Engineer: The target is a bacterial anti-sigma factor antagonist, with this sequence: MQIQDRKVDDILVVQPLEKRIDASVATEFKGKMVDWINTGSTRIVLDLSNVDFIDSSGLGAIVSSLKTIGNNGDLVISGIKETVMSLFRLTRMNRVFQIFSSEQEAIQALSKR

The starting minibinder is: NEDELLDELIDRFEKAIKSKDGFDEFIKFLNEFKSKFKDDDDSDEIRALLKILKIIIKDIFPD

Computed backbone of the complex, before any changes:
């Protein structure tokens, strides 16, 4: 699974390069997120702008990453496409995660916390 | 009503994700929520949500 990552101050920006986050990659994605969180990157922007599709396993990996952070930080989402947003609305995950139209808005929101 | 119960379920789910102490309360509420809906009587939206939540719960709460 190809993922770009970069730091902006203490915020980790994670951008999957895959078009799909599904059962085939969900375990690997979760593993990478857990590794970053456990090594101290607990304020994360997940940029989904390349992602066309997420299934329930992919969504589970995203929620599991938030669980791993717990009270020690936050995970917010940017660049979500309408196909993926429809899944978030159906599952009410658009209420659990703050969603921003751009990485810059997401980074700014985390910086003020 | 259905919308209010969904709102409460998601609020409790978020609390259970973000804290150590919310899981038992969430599971109690989830079981009560499921008992109020039969598979044949559930809306397509609720059925889809419960299916997805079941998968997510197994992944993030080991019980």

Analyst: All the structures and effects here are model predictions, and none has been tested experimentally.

Engineer: Are K20G, D59W and D63Q together tolerated without loss of affinity?

Analyst: Yes, and predicted affinity even improves. In the binder's third helix, D59 forms a salt bridge with target K30. W59 instead lies against A26, T27, K30, S57, G60 and A61, and its backbone hydrogen-bonds to K30 and S64. Those mostly small residues plausibly leave room for a broad ring. Binder loop positions 20 and 63 make no steady contact before or after, so tryptophan is the likeliest cause, though it isn't isolated. This mutant becomes the running best.

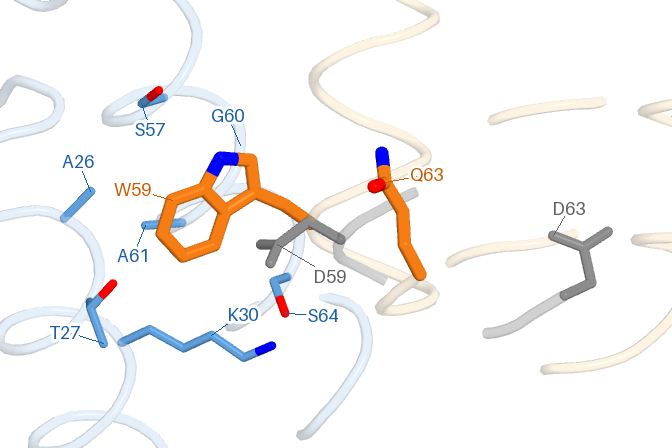
D59W and D63Q with target A26, T27, K30, S57, G60, A61 and S64, showing old side chains in gray, new ones in orange and target residues in blue. In every panel, a dashed line is a polar contact in that particular model; the text counts only contacts that most of the models share.

Engineer: With L6F, E14L and I55H, which way does binding move?

Analyst: Downward, in the prediction. Binder F6 and L14, in the first helix, still touch target R92 and V96 respectively, while H55 keeps S56 and adds a hydrogen bond to S57. But binder D11 loses its salt bridge to R95, and binder K18 loses its hold on L66 and N71. Those losses may outweigh the new bond. All three swaps are dropped.

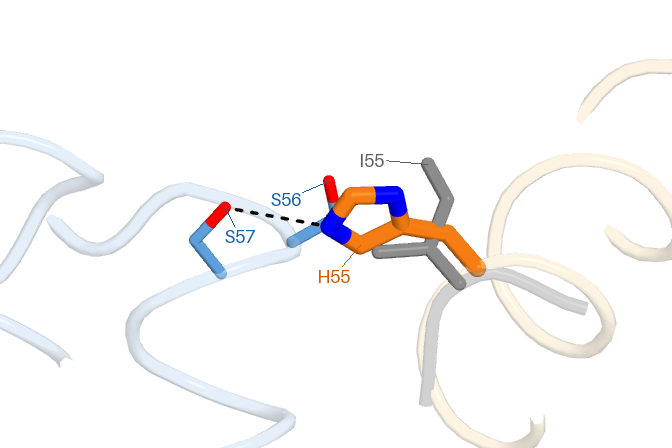
I55H with target S56 and S57.

Engineer: Does I10F give better affinity than the running best has?

Analyst: No, predicted affinity is poorer. Binder I10, in the first helix, rests against target R92 and R95. Phenylalanine trades R95 for T91 and M93, while binder F13 loses V63 and K18 loses L66 and N71. The larger ring may displace its neighbours, and I10 stays.

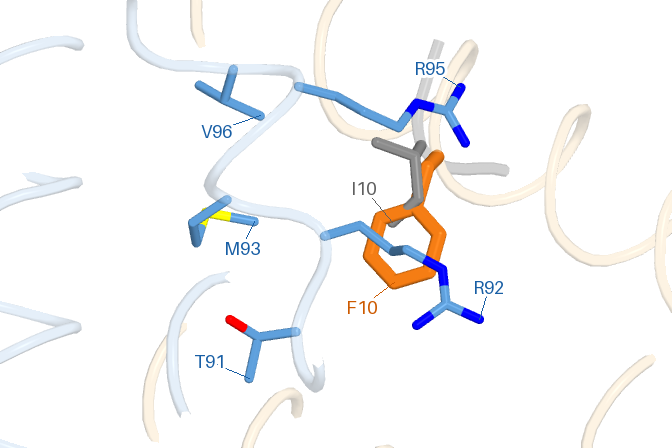
I10F with target T91, R92, M93, R95 and V96.

Engineer: Would the binder bind better or worse after D7A and I56F?

Analyst: Far worse, by prediction. Binder D7 pairs with target R95, and binder I56 fits against L59, G60 and V63. The mutant can't be placed reliably on the target, so its contacts are unknown. Removing a salt bridge or crowding a snug hydrophobic site could each be responsible. Neither swap is kept.

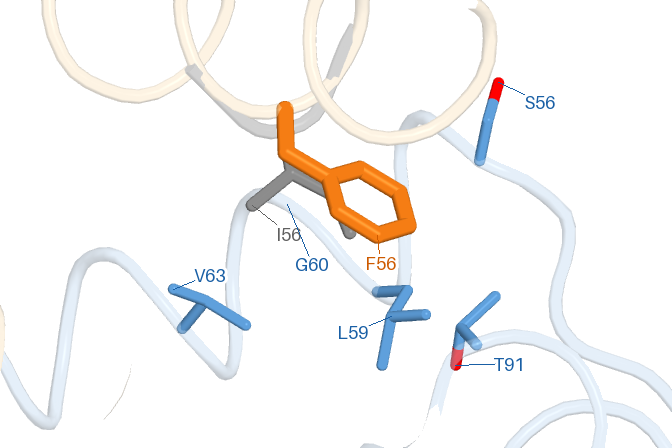
I56F with target S56, L59, G60, V63 and T91.

Engineer: Does E45S impair binding?

Analyst: Yes, it is predicted to. E45, in the binder's third helix, forms a salt bridge with target R92. Serine is short and uncharged, and makes no steady contact. Binder A48 also loses L90, and I17 loses V63. The charge pair seems to help seat the binder, so E45 stays.

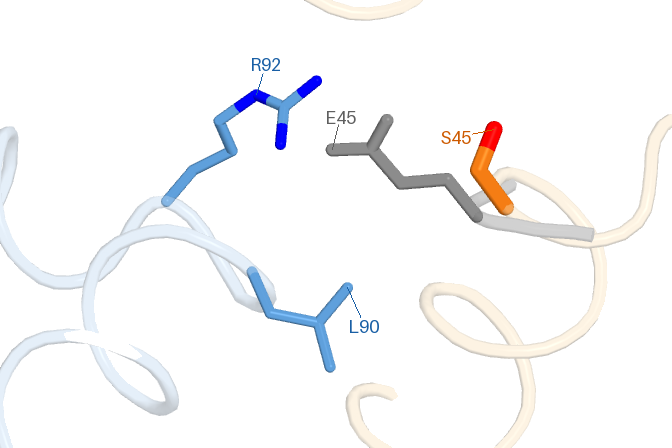
E45S with target L90 and R92.

Engineer: Are L49T and W59F tolerated without loss of affinity?

Analyst: No, modelled affinity falls. Binder L49, in the third helix, leans on target T91, whereas threonine hydrogen-bonds to the backbone of L90. Binder F59 covers less than tryptophan, giving up T27, S57 and the bond to S64. Both swaps shrink a nonpolar side chain, which may explain the loss. Neither carries forward.

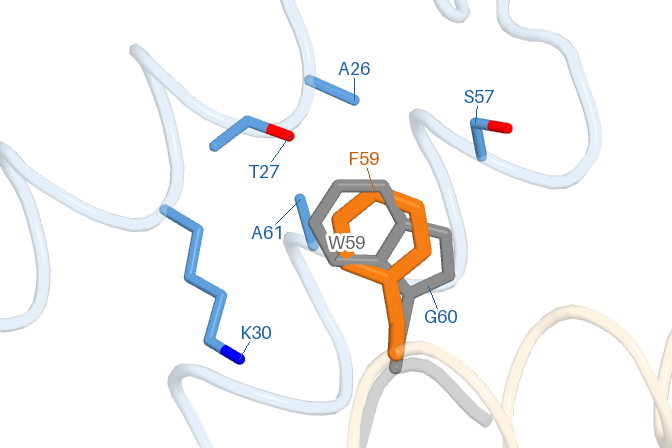
W59F with target A26, T27, K30, S57, G60 and A61.

Engineer: In which direction does I55V shift binding?

Analyst: Upward: computed binding improves. Both residues touch target S56 from the binder's third helix, so the contacts don't explain the gain. A compact side chain may suit this spot, which would also fit the earlier histidine mutant. V55 joins the running best.

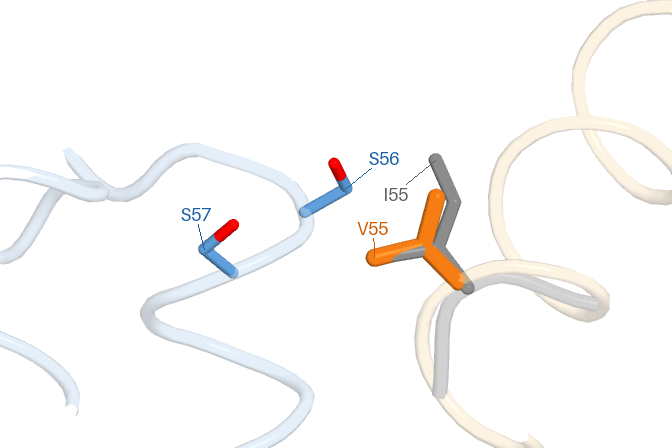
I55V with target S56 and S57.

Engineer: With V55 in place, does I10F give better affinity than the running best?

Analyst: No, poorer affinity is predicted again. The ring adds target T91 and M93 to the R92 contact, but binder F13 loses V63, K18 loses its backbone bond with N71, and E45 loses its bridge to R92. Local gains seem to cost contacts elsewhere. I10 stays.

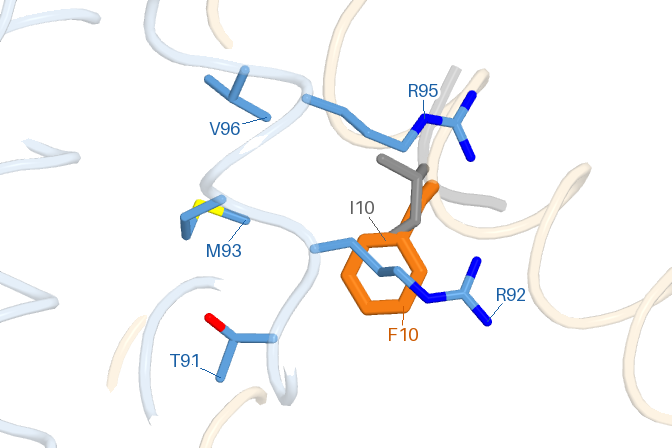
I10F with target T91, R92, M93, R95 and V96.

Engineer: Is binding better or worse after A16M and F37V?

Analyst: Better, in the model. Binder position 16 is in the first helix and 37 is in a loop, and neither steadily touches the target before or after. Binder K18 gains a bond from its backbone to target N71 and loses one to the backbone of V96. That leaves the gain unexplained, though the binder's own packing might be involved. Both swaps enter the running best.

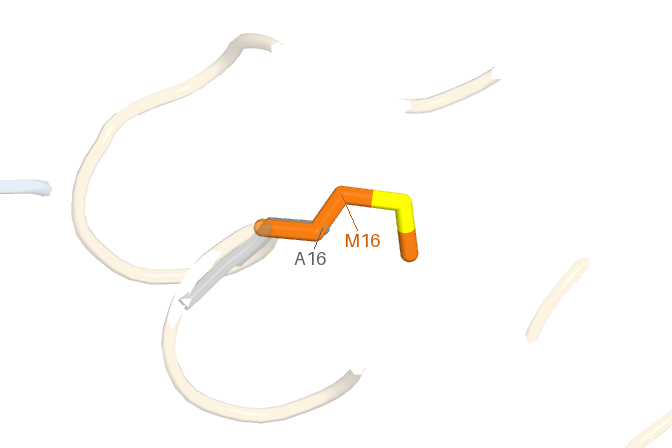
A16M, with no target residue close enough to be drawn.

Engineer: Do D11V, I17F and L49E impair binding?

Analyst: Yes, severely, according to the prediction. Beforehand, binder D11 only grazes target R95, I17 nestles against V63, L66 and K67, and L49 meets T91. The mutant has no trustworthy bound position. Extra bulk at 17 or a charge in place of leucine could disrupt the fit, but the effects can't be separated. All are dropped.

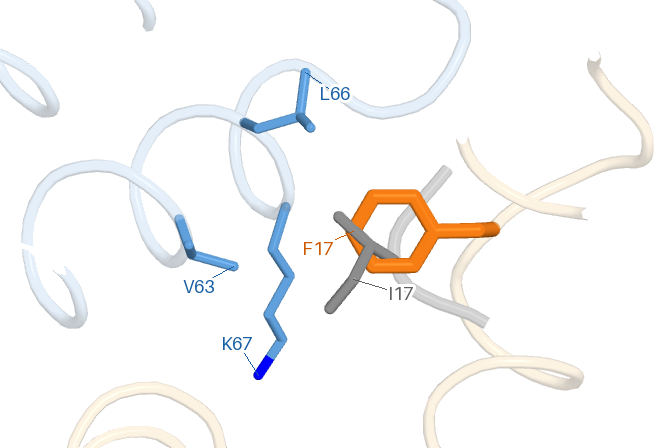
I17F with target V63, L66 and K67.

Engineer: Are L49Y, I56L and W59Q tolerated without loss of affinity?

Analyst: No, affinity is expected to drop. Binder Y49 touches target T91 and R92 and hydrogen-bonds to T91's backbone. L56 keeps L59 but trades G60 and V63 for M93. Q59 touches S56 and S57 and bonds to the latter, giving up most of tryptophan's patch. Binder E45 and A48 also lose L90, though I52 picks it up. The new hydrogen bonds apparently don't repay the lost packing, and the running best stands.

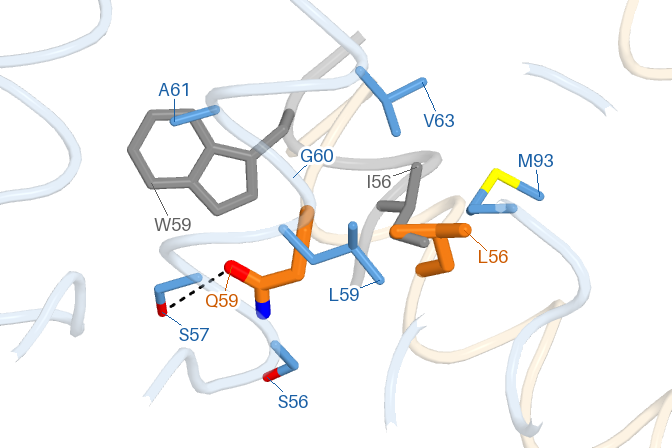
W59Q and I56L with target S56, S57, L59, G60, A61, V63 and M93.

Engineer: Which way does binding go with L6Q and D11L?

Analyst: Sharply downward, as modelled. Binder L6 and D11 only brush target R92 and R95, respectively. Q6 hydrogen-bonds to R92, while L11 makes no steady contact. Binder I60 gains S64, but K18 loses a bond to N71, E45 loses L90 and I52 loses S56. Losing an acid near arginine may matter, though the contacts hardly explain so large a drop. Neither swap is kept.

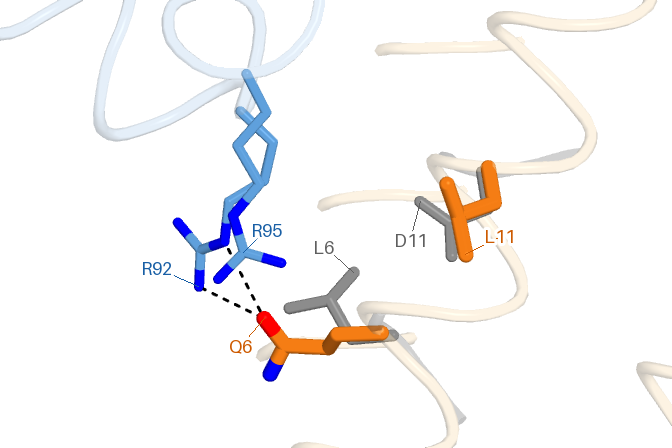
L6Q and D11L with target R92 and R95.

Engineer: Do I10F and W59F together give better affinity than the running best has?

Analyst: No, predicted affinity is much poorer. Binder F10 trades target R95 for M93, and F59 loses T27 and the backbone bonds to K30 and S64. Binder E45 lets go of both L90 and R92. I10F is unfavorable alone, so the smaller ring's share of the loss is uncertain. Both are dropped.

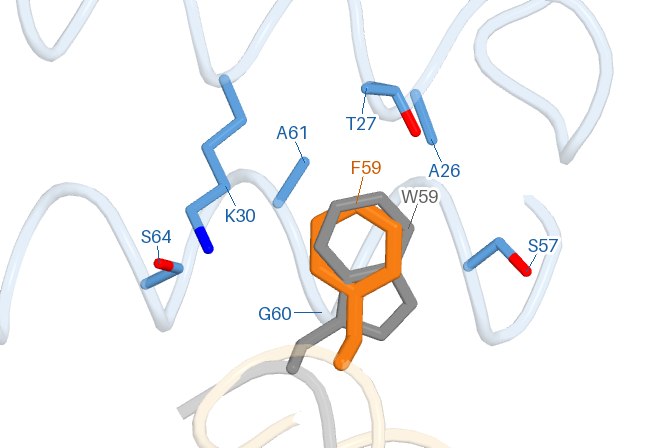
W59F with target A26, T27, K30, S57, G60, A61 and S64.

Engineer: Would the binder bind better or worse after E14R?

Analyst: Better, by prediction. Arginine touches target V96 just as glutamate does. The difference is along the binder's first helix, where K18 now meets target G70 and hydrogen-bonds to the backbones of G70 and G73, while I17 loses V63. Reversing the charge at 14 may free K18 to reach that loop. R14 joins the running best.

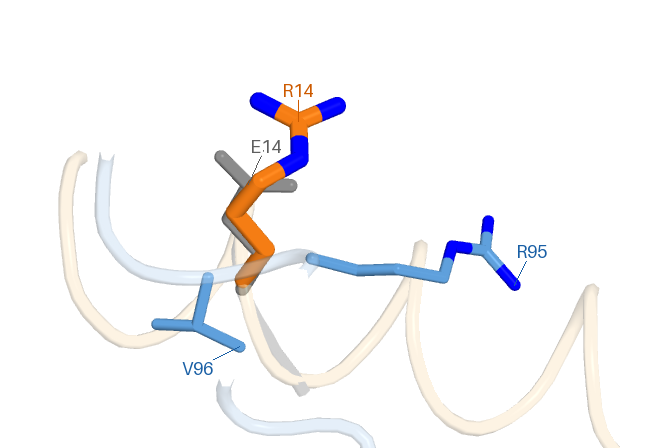
E14R with target R95 and V96.

Engineer: With R14 present, does I10F impair binding?

Analyst: Yes, the predicted loss is large. F10 keeps target R92 and adds M93, while binder F13 loses M93, as though the rings compete. Binder K18 loses a bond to N71, and A48 loses L90. New salt bridges, from binder D11 to R95 and binder R14 to D74, apparently don't compensate. I10 stays.

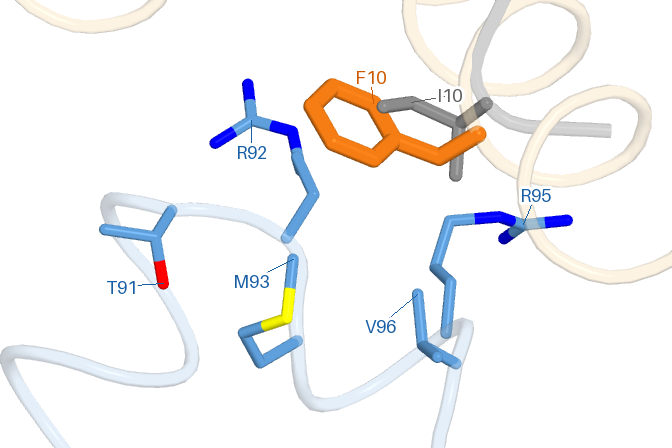
I10F with target T91, R92, M93, R95 and V96.

Engineer: Is F13Q tolerated without loss of affinity?

Analyst: No, computed affinity falls steeply. F13, in the binder's first helix, sits against the hydrophobic target residues V63, M93 and V96. Polar glutamine makes no steady contact, and binder K18 and A48 lose links to G70 and L90. This suggests the ring is a central anchor, and it stays.

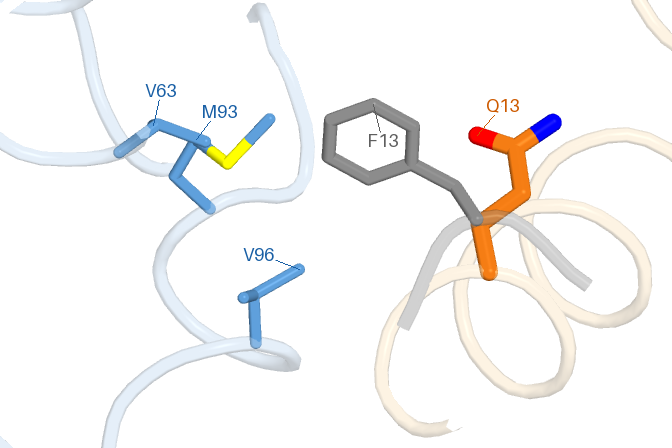
F13Q with target V63, M93 and V96.

Engineer: Which design is best overall?

Analyst: The E14R mutant, which also carries A16M, K20G, F37V, I55V, D59W and D63Q. It is predicted to bind far better than the start, with a confidently modelled interface. Its sequence is: NEDELLDELIDRFRKMIKSGDGFDEFIKFLNEFKSKVKDDDDSDEIRALLKILKVIIKWIFPQ

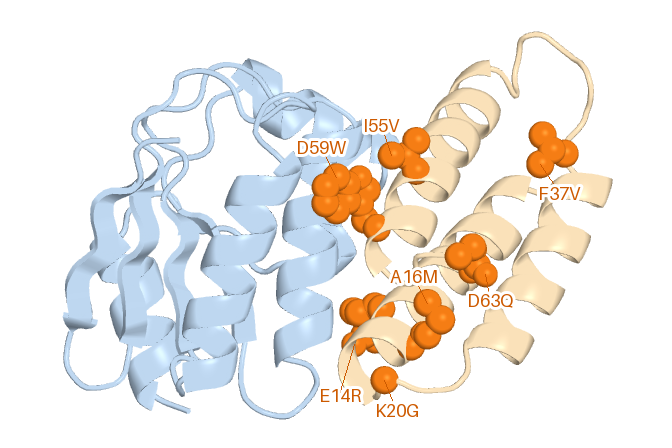
The final complex, with the target pale blue, the binder pale orange and side chains that differ from the start as orange spheres.

Engineer: What does this target want from a binder?

Analyst: The predictions favor a hydrophobic face built from the binder's first and third helices. F13 covers target V63, M93 and V96, with aliphatic I10 beside R92 and I17 against L66 and K67. A48, L49 and I52 meet the patch of L90, T91 and S56, while I56 and I60 flank V63. Compact valine suits position 55, and broad tryptophan appears to suit 59, over the small residues around target G60.

Around that face, they favor complementary charges: binder D7 for target R95, E45 for R92, and K18 for D74 and the G70 to G73 loop, with arginine nearby at 14.

They disfavor phenylalanine at binder position 10, glutamine at 13 and serine at 45. Replacing D11, L49, I56 or W59 also looks risky, though that evidence comes only from combined swaps. Extra hydrogen bonds or salt bridges seem a poor trade when they disturb the hydrophobic fit.